# A nanobody on the helical face of DNA polymerase III subunit psi

The nanobody in this study covered a mostly helical surface of DNA polymerase III subunit psi from Shewanella. Tryptophans lay at the middle of this patch, with lysine and arginine at one end, glutamines at the other, and leucines and a glutamate along one side.

Target sequence, possibly one domain of the protein: MNSYLHAMGITEWQPKSAQITEGLWLLSDNSAEVSLEHPLVQEVLKLLDVDSRDCQIASSDTAAKIASANVLWDMRAQAQTGRLRSQPLPMLCQSAQGKRDLWQQIWQLQVQQQQ

Starting nanobody: EVQLVESGGGLVQAGGSLRLSCAASGSISDSLLLRWYRQAPGKQRELVASINDDGDTLYVDSVKGRFTISRDNAENTLYLQMNSLKPEDTAVYYCWDLSYSNDRYSYWGQGTQVTVSS

The predicted pose of the binder on its target:
């Protein structure tokens, strides 16, 4: 181990993104903004043919530990993962273009399934 | 509140054709996605065809080449042209509208019966 790198604040670390590798996750910067009972969330899950009972919501440090393959929908302001990505739910609900972009992503997933 | 009313169902011999219509009480020009579903006796409701707001379409394999979904935004009407009908197409057909609103995002029609005799 190179102690010089540690002294300079350079950390030898393992990726944290693969610590949670099970389940389907909805990511948010603030979990209080997202509910599986929210009408828009329910509609998206229905379009994806996903049972809401199979889904969980994560934020903060928990969201950072979830493997990308298990992220169904990333609603963080700087969404980087997941099958679906959108702006935060409160802003999305007020954005016709945001909803249209989200439906286009869902449409493309359905097109891919027909290959 | 949007109401969807299907019509055009009926009894038809195998190999025949039917055209289903779904009239909407509100404008469908703002609908993001429109679909036809069907439900045969004792089975779960299944997707048949989809059309998005750009006019792109998707079909399930069992109806490809035989069914055509279309929308007429000026008449607020969704259509399903069904050709080369088979007895397994027998079902209640439902239209479905993904419309944009704060309170509710989707609406179902009440259904129209299609029966295909052999």
């Amino acid at each position: 181990m190179n102690s010089y790198l540690h002294a300079m604040g350079i950390t030898e670390w393992q990726p944290k993104s693969a610590q949670i590798t099970e389940g389907l996750w909805l990511l948010s910067d603030n979990s209080a903004e997202v509910s599986l009972e929210h009408p828009l969330v329910q509609e998206v899950l229905k379009l994806l043919d996903v049972d809401s009972r199979d889904c969980q919501i994560a934020s903060s440090d928990t969201a950072a530990k979830i493997a990308s393959a298990n992220v169904l929908w990333d609603m963080r302001a700087q969404a980087q993962t997941g099958r679906l990505r959108s702006q935060p739910l409160p802003m999305l609900c007020q954005s016709a273009q945001g909803k249209r972009d989200l439906w286009q992503q869902i449409w493309q997933l359905q097109v891919q399934q027909q290959q | 509140e949007v109401q969807l009313v299907e019509s055009g169902g009926g009894l038809v011999q195998a190999g025949g054709s039917l055209r289903l219509s779904c009239a909407a009480s509100g404008s469908i020009s703002d609908s993001l996605l429109l679909r036809w579903y069907r439900q045969a006796p004792g089975k779960q409701r299944e997707l048949v065809a989809s059309i998005n707001d750009d006019g792109d379409t998707l079909y399930v394999d069992s109806v490809k080449g035989r069914f055509t979904i279309s929308r007429d935004n000026a008449e607020n009407t969704l259509y399903l042209q069904m050709n080369s009908l088979k007895p397994e197409d027998t079902a209640v057909y439902y239209c479905w509208d993904l419309s944009y609103s704060n309170d509710r995002y989707s609406y179902w029609g009440q259904g129209t019966q299609v029966t295909v005799s052999s």

All structures and outcomes were computed, with changes in binding judged by how a predictive model rated each variant's interface. Numbering runs sequentially along each chain and follows no antibody scheme.

At the start, the binder's first loop, CDR1, placed L32 against target R100 and W103, and L33 against target W107. CDR2 gathered around that same W107 and formed a salt bridge from D53 to target R100. CDR3 spread from target A96 and K99 across to P39, L40, E43 and L47. Each trial made one mutation in the current lead, the best design up to that point.

## Along the target's tryptophan helix

Trial 1 made R35W in CDR1, and predicted binding was about the same. The arginine had only grazed target L47 and Q110, whereas tryptophan lay against L47, W103 and I106. The pose shifted: binder Y37 gained a hydrogen bond to target Q110, but binder L33, N52 and D56 left target W107. Gains and losses may have cancelled, and the starting design remained the current lead.

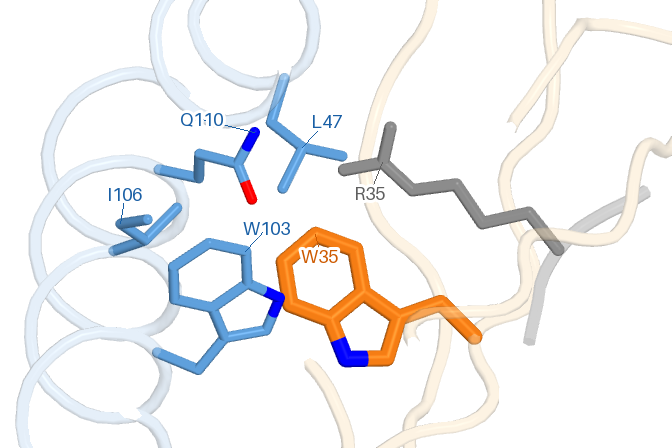
R35W is shown with the old side chain in gray, the new one in orange, and target L47, W103, I106 and Q110 in blue. Throughout, dashed lines are the polar contacts of just the one model drawn; the text goes by what most predictions agree on, which may be fewer bonds.

In trial 2, Y105S in CDR3 gave a poorer predicted binder. Tyrosine had spanned target P39, L40, E43 and K99, and the serine variant could not be placed reliably. Serine keeps a hydroxyl but lacks the ring, so it was probably too small to bridge these residues.

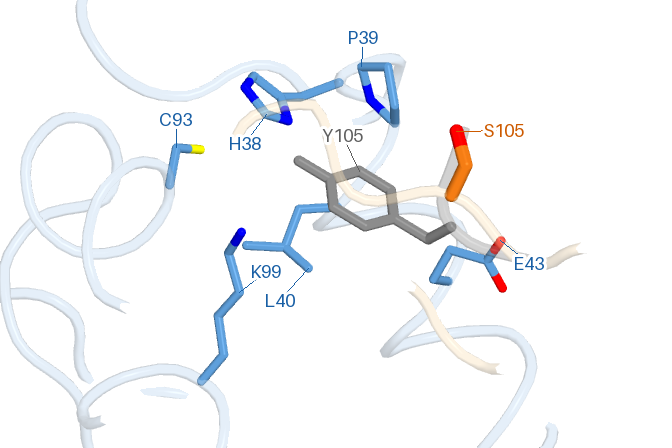
Y105S is shown near target P39, L40, E43 and K99.

S50R in CDR2, trial 3, produced a far poorer predicted binder. The small serine had rested against target W107, while arginine left the binding arrangement uncertain. A long, charged side chain plausibly had no room beside that ring.

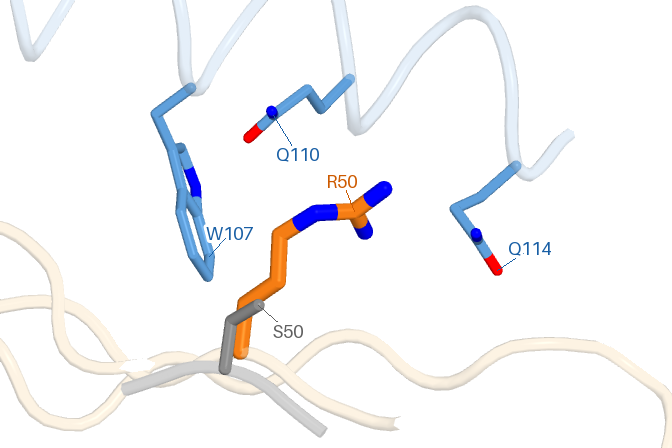
S50R is shown with target W107, Q110 and Q114.

Trial 4 introduced L58Q, also in CDR2, and the variant was a poorer predicted binder. Leucine had touched target W107, Q110, V111 and Q114. No dependable pose emerged for glutamine, but its polar amide would be expected to suit the tryptophan and valine less well.

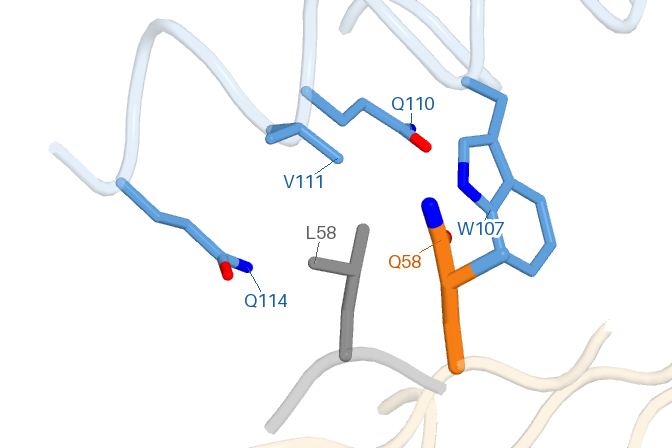
L58Q appears beside target W107, Q110, V111 and Q114.

## CDR3 between target K99 and E43

With Y100L in trial 5, the nanobody became a better predicted binder. Tyrosine had contacted target A96 and K99, and leucine kept only K99. Leucine can lie along the hydrocarbon part of a lysine, but the contacts did not explain the improvement. This variant became the current lead.

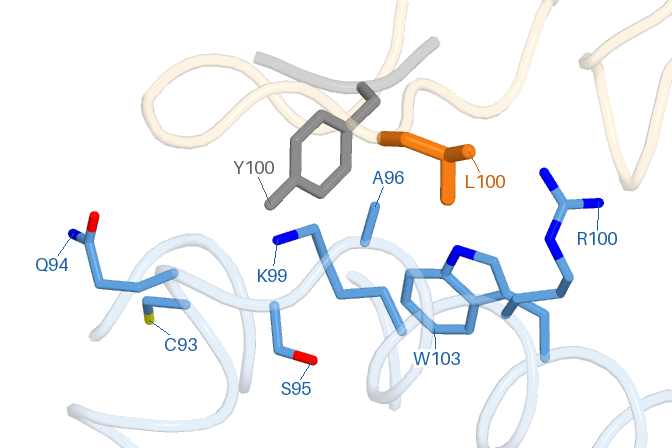
Y100L is shown with target residues including A96, K99, R100 and W103.

Trial 6, S106T, yielded a poorer predicted binder. Serine had formed a hydrogen bond with target E43, whereas threonine touched the glutamate without making that bond. Its extra methyl group may have turned the hydroxyl away from the carboxylate.

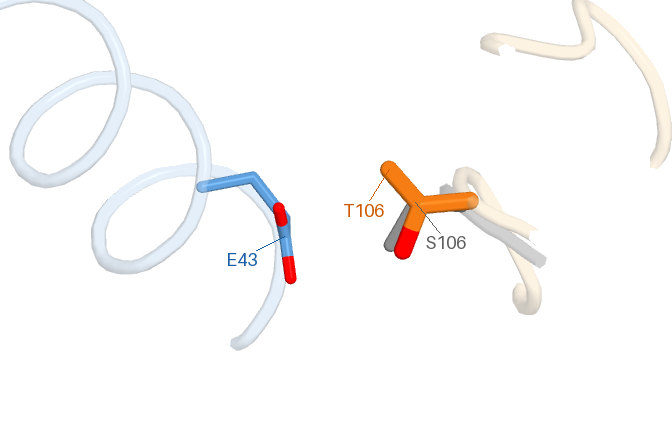
S106T is shown next to target E43.

S99G left predicted binding essentially unchanged in trial 7. Serine had made no consistent contact with the target, and glycine only brushed target W103. The serine side chain apparently contributed little here, and the mutation was not kept.

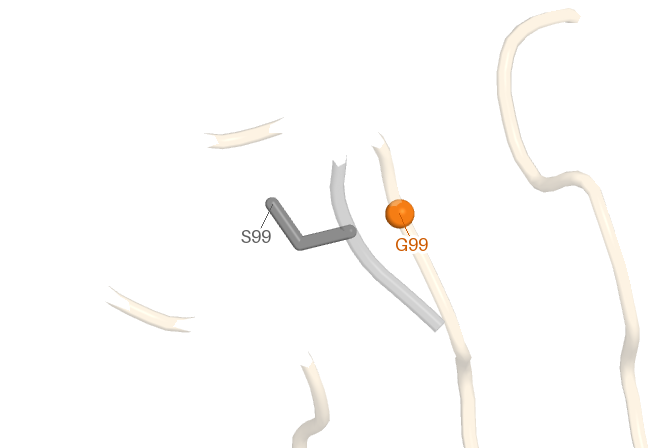
S99G is shown with no target residue near enough to be drawn.

In trial 8, S106D made the design a far poorer predicted binder. It replaced the hydroxyl that had bonded to target E43 with a carboxylate, and no trustworthy pose resulted. Repulsion between the negative charges was a likely cause, which would also explain why aspartate cost more than threonine.

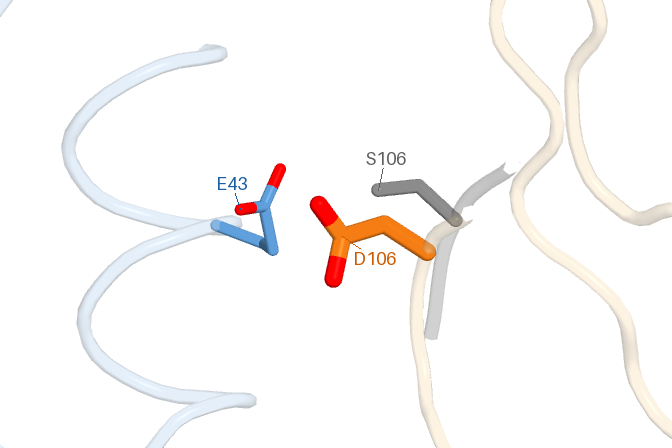
S106D is shown next to target E43.

Trial 9 tested Y105F, which was a poorer predicted binder. Phenylalanine kept target L40 and E43 and gained W103, but lost P39 and K99. Together with the serine variant, this suggested that the site favored the whole tyrosine, with the hydroxyl perhaps extending or positioning the ring.

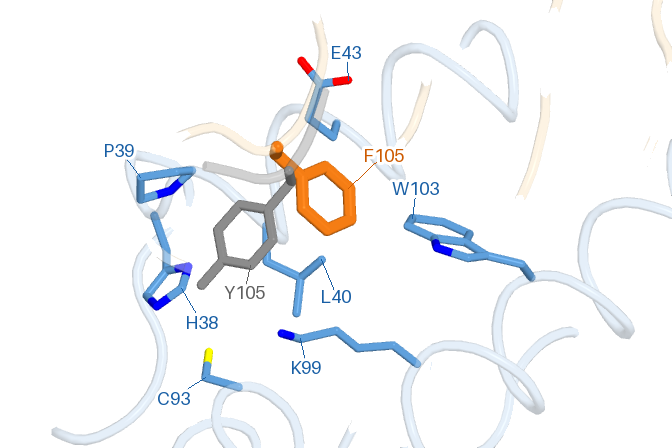
Y105F appears among target P39, L40, E43, K99 and W103.

## Around target R100 and W103

L32Y in CDR1, trial 10, produced a far better predicted binder. Leucine had reached target R100 and W103, and tyrosine kept both while extending to Q104 and W107. Binder D54 also gained a salt bridge to target R100. The broad aromatic ring probably suited this stretch of helix because it could meet both tryptophans at once. The current lead now carried L32Y and Y100L.

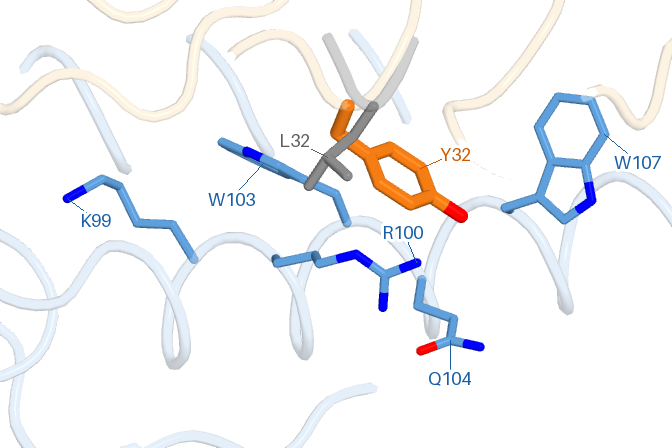
L32Y is shown with target K99, R100, W103, Q104 and W107.

Trial 11 made D53E in CDR2 and gave a comparable predicted binder. The longer glutamate preserved the salt bridge to target R100 and also lay against that residue, but binder D54 lost its own bridge to it. One interaction seemed to have been traded for another, and D53 stayed.

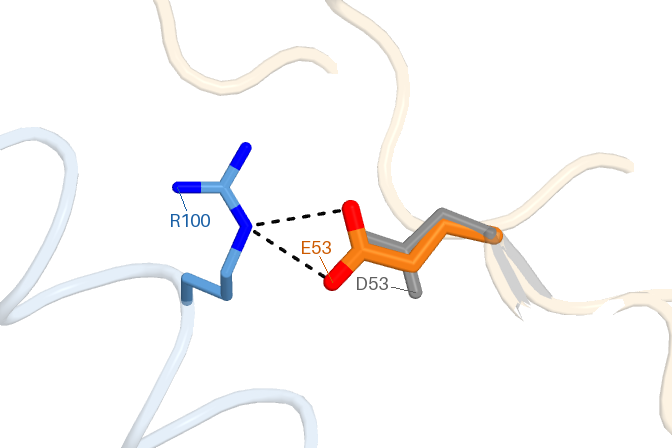
D53E is shown beside target R100.

In trial 12, L98F in CDR3 resulted in a far poorer predicted binder. Leucine had nestled among target E43, L47 and W103, of which phenylalanine retained only W103. Although binder L33 gained contact with that tryptophan, binder Y32 lost target Q104 and W107, and binder Y59 lost its backbone hydrogen bond to target Q114. Such scattered losses suggested that the rigid ring fitted badly and disturbed the seating of the other loops.

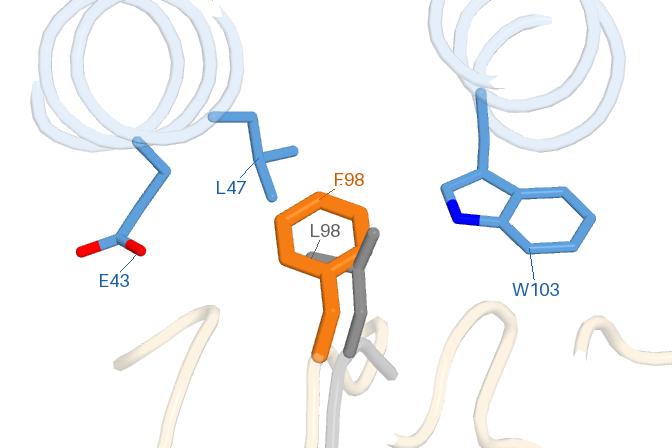
L98F appears with target E43, L47 and W103.

Y32Q, in trial 13, was a far poorer predicted binder than the current lead. Glutamine touched target R100 and W103 but no longer Q104 or W107. The salt bridge from binder D54 disappeared, as did the contact between binder L98 and target E43. A flexible polar side chain apparently could not replace the ring's flat surface.

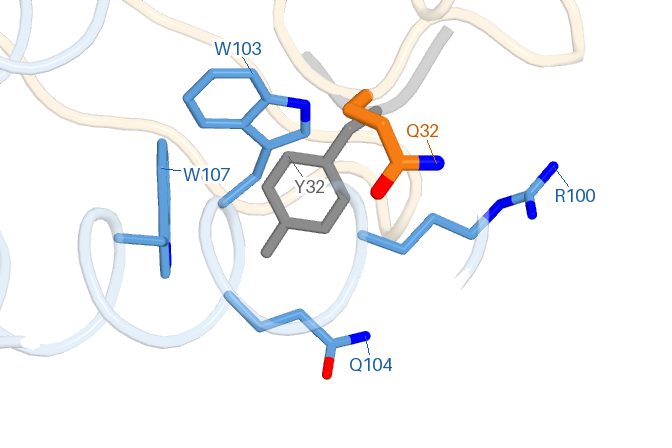
Y32Q is shown with target R100, W103, Q104 and W107.

## Around target W107 and Q110

Trial 14 placed L58W in CDR2, giving a poorer predicted binder. Despite its size, tryptophan kept only target W107 and Q114, losing Q110 and V111, and the neighboring binder Y59 lost its backbone bond to target Q114. Since glutamine had also fared worse, this position seemed to prefer a nonpolar side chain of moderate size.

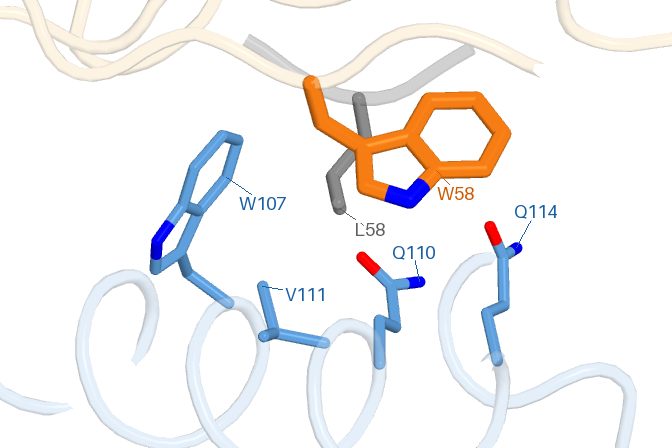
L58W appears beside target W107, Q110, V111 and Q114.

After R35L in trial 15, the nanobody was a poorer predicted binder. In the current lead, this CDR1 arginine formed a hydrogen bond to target Q110, while leucine found no lasting partner. Binder Y37 gained contact with target L47 and CDR3 gained backbone bonds, but binder Y32 and N52 left target W107, and binder Y59 lost its bond to target Q114. Reach may have mattered more than charge, since tryptophan had touched the target from here and been tolerated.

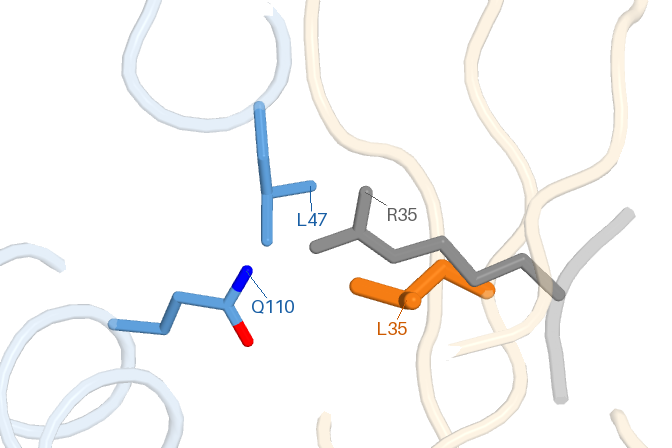
R35L is shown with target L47 and Q110.

Trial 16, Y32A in CDR1, led to a poorer predicted binder. Alanine retained only target W103, and binder D54 again lost its salt bridge. Leucine, glutamine and alanine all missed target Q104 and W107, supporting the idea that tyrosine's wider coverage mattered. The contacts did not explain why alanine cost less than glutamine.

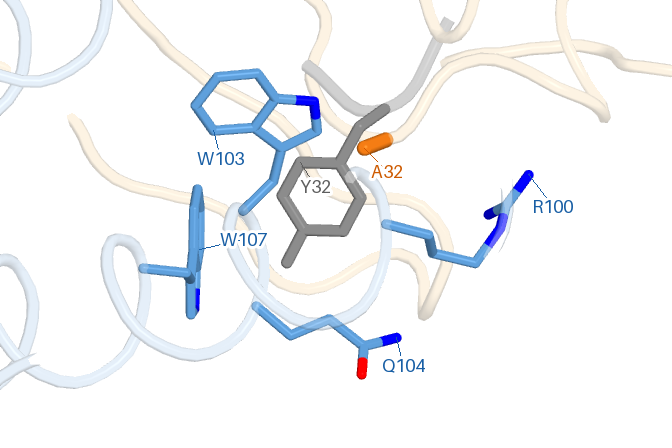
Y32A is shown with target R100, W103, Q104 and W107.

## CDR3 beside target K99 and W103

In trial 17, L100Y restored the original residue and gave a better predicted binder. Leucine had by now been touching target K99 and R100, and tyrosine added A96. Backbone hydrogen bonds appeared from binder S99 to target W103 and from binder N102 to target K99. Binder Y105 also reached target W103, though binder Y59 lost its bond to target Q114.

This reversed the preference seen in trial 5, and the only difference in the surrounding sequence was L32Y. Binder Y32 may have changed how CDR3 settled, so that the best residue at one position depended on another. The variant with Y100 became the current lead.

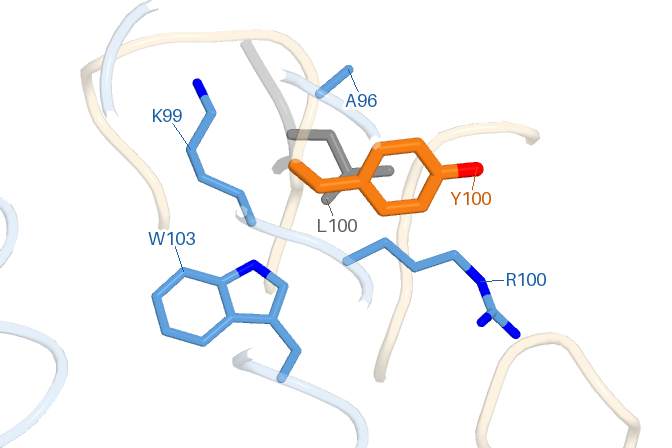
L100Y appears with target A96, K99, R100 and W103.

S99R, in trial 18, made a poorer predicted binder. The backbone bond to target W103 survived the change of side chain, and binder Y100 gained contact with that tryptophan, but binder N102 lost its bond to target K99. Arginine may have distorted the loop or brought unwelcome positive charge toward target K99 and R100. Glycine, tolerated earlier, would have added neither bulk nor charge.

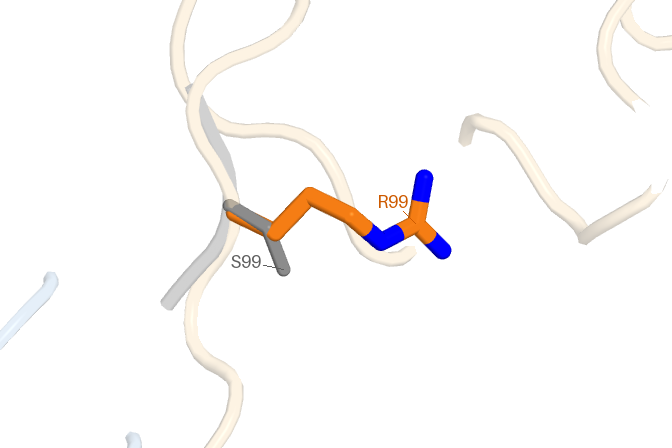
S99R is shown with no target residue near enough to be drawn.

## The whole interface

The best design overall came from trial 17. It was a far better predicted binder than the start, with a confidently modelled interface. Because position 100 had returned to tyrosine, L32Y was its only net mutation.

Final nanobody: EVQLVESGGGLVQAGGSLRLSCAASGSISDSYLLRWYRQAPGKQRELVASINDDGDTLYVDSVKGRFTISRDNAENTLYLQMNSLKPEDTAVYYCWDLSYSNDRYSYWGQGTQVTVSS

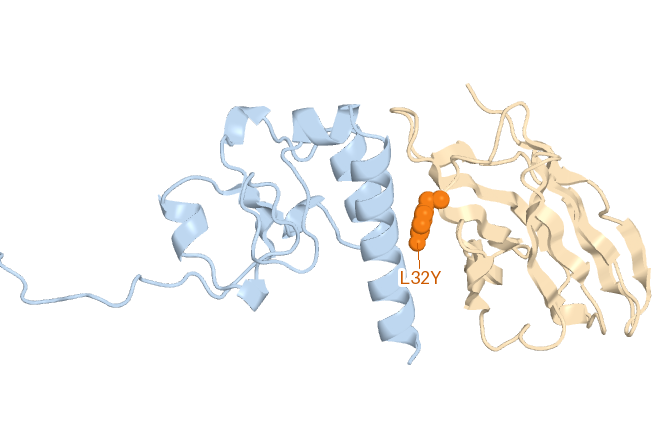
The final complex is shown with the target in pale blue, the binder in pale orange, and the L32Y side chain as orange spheres.

The predictions favored a binder that covered target W103 and W107 with closely fitted side chains. Tyrosine at binder position 32 spanned both rings, while leucines at 58 and 98 and a small serine at 50 fitted around them. Tyrosine was also preferred at binder position 105 and, once Y32 was present, at 100.

Around this core, the predictions favored complementary polar groups. Either acidic residue at binder position 53 paired with target R100, serine at 106 bonded to target E43, and arginine at 35 was long enough to reach target Q110.

They disfavored larger rings at binder positions 58 and 98, glutamine at 58, arginine at 50 or 99, leucine at 35, and threonine or especially aspartate at 106. Position 100 added a caution: a predicted preference on this surface was worth testing again after another loop had changed.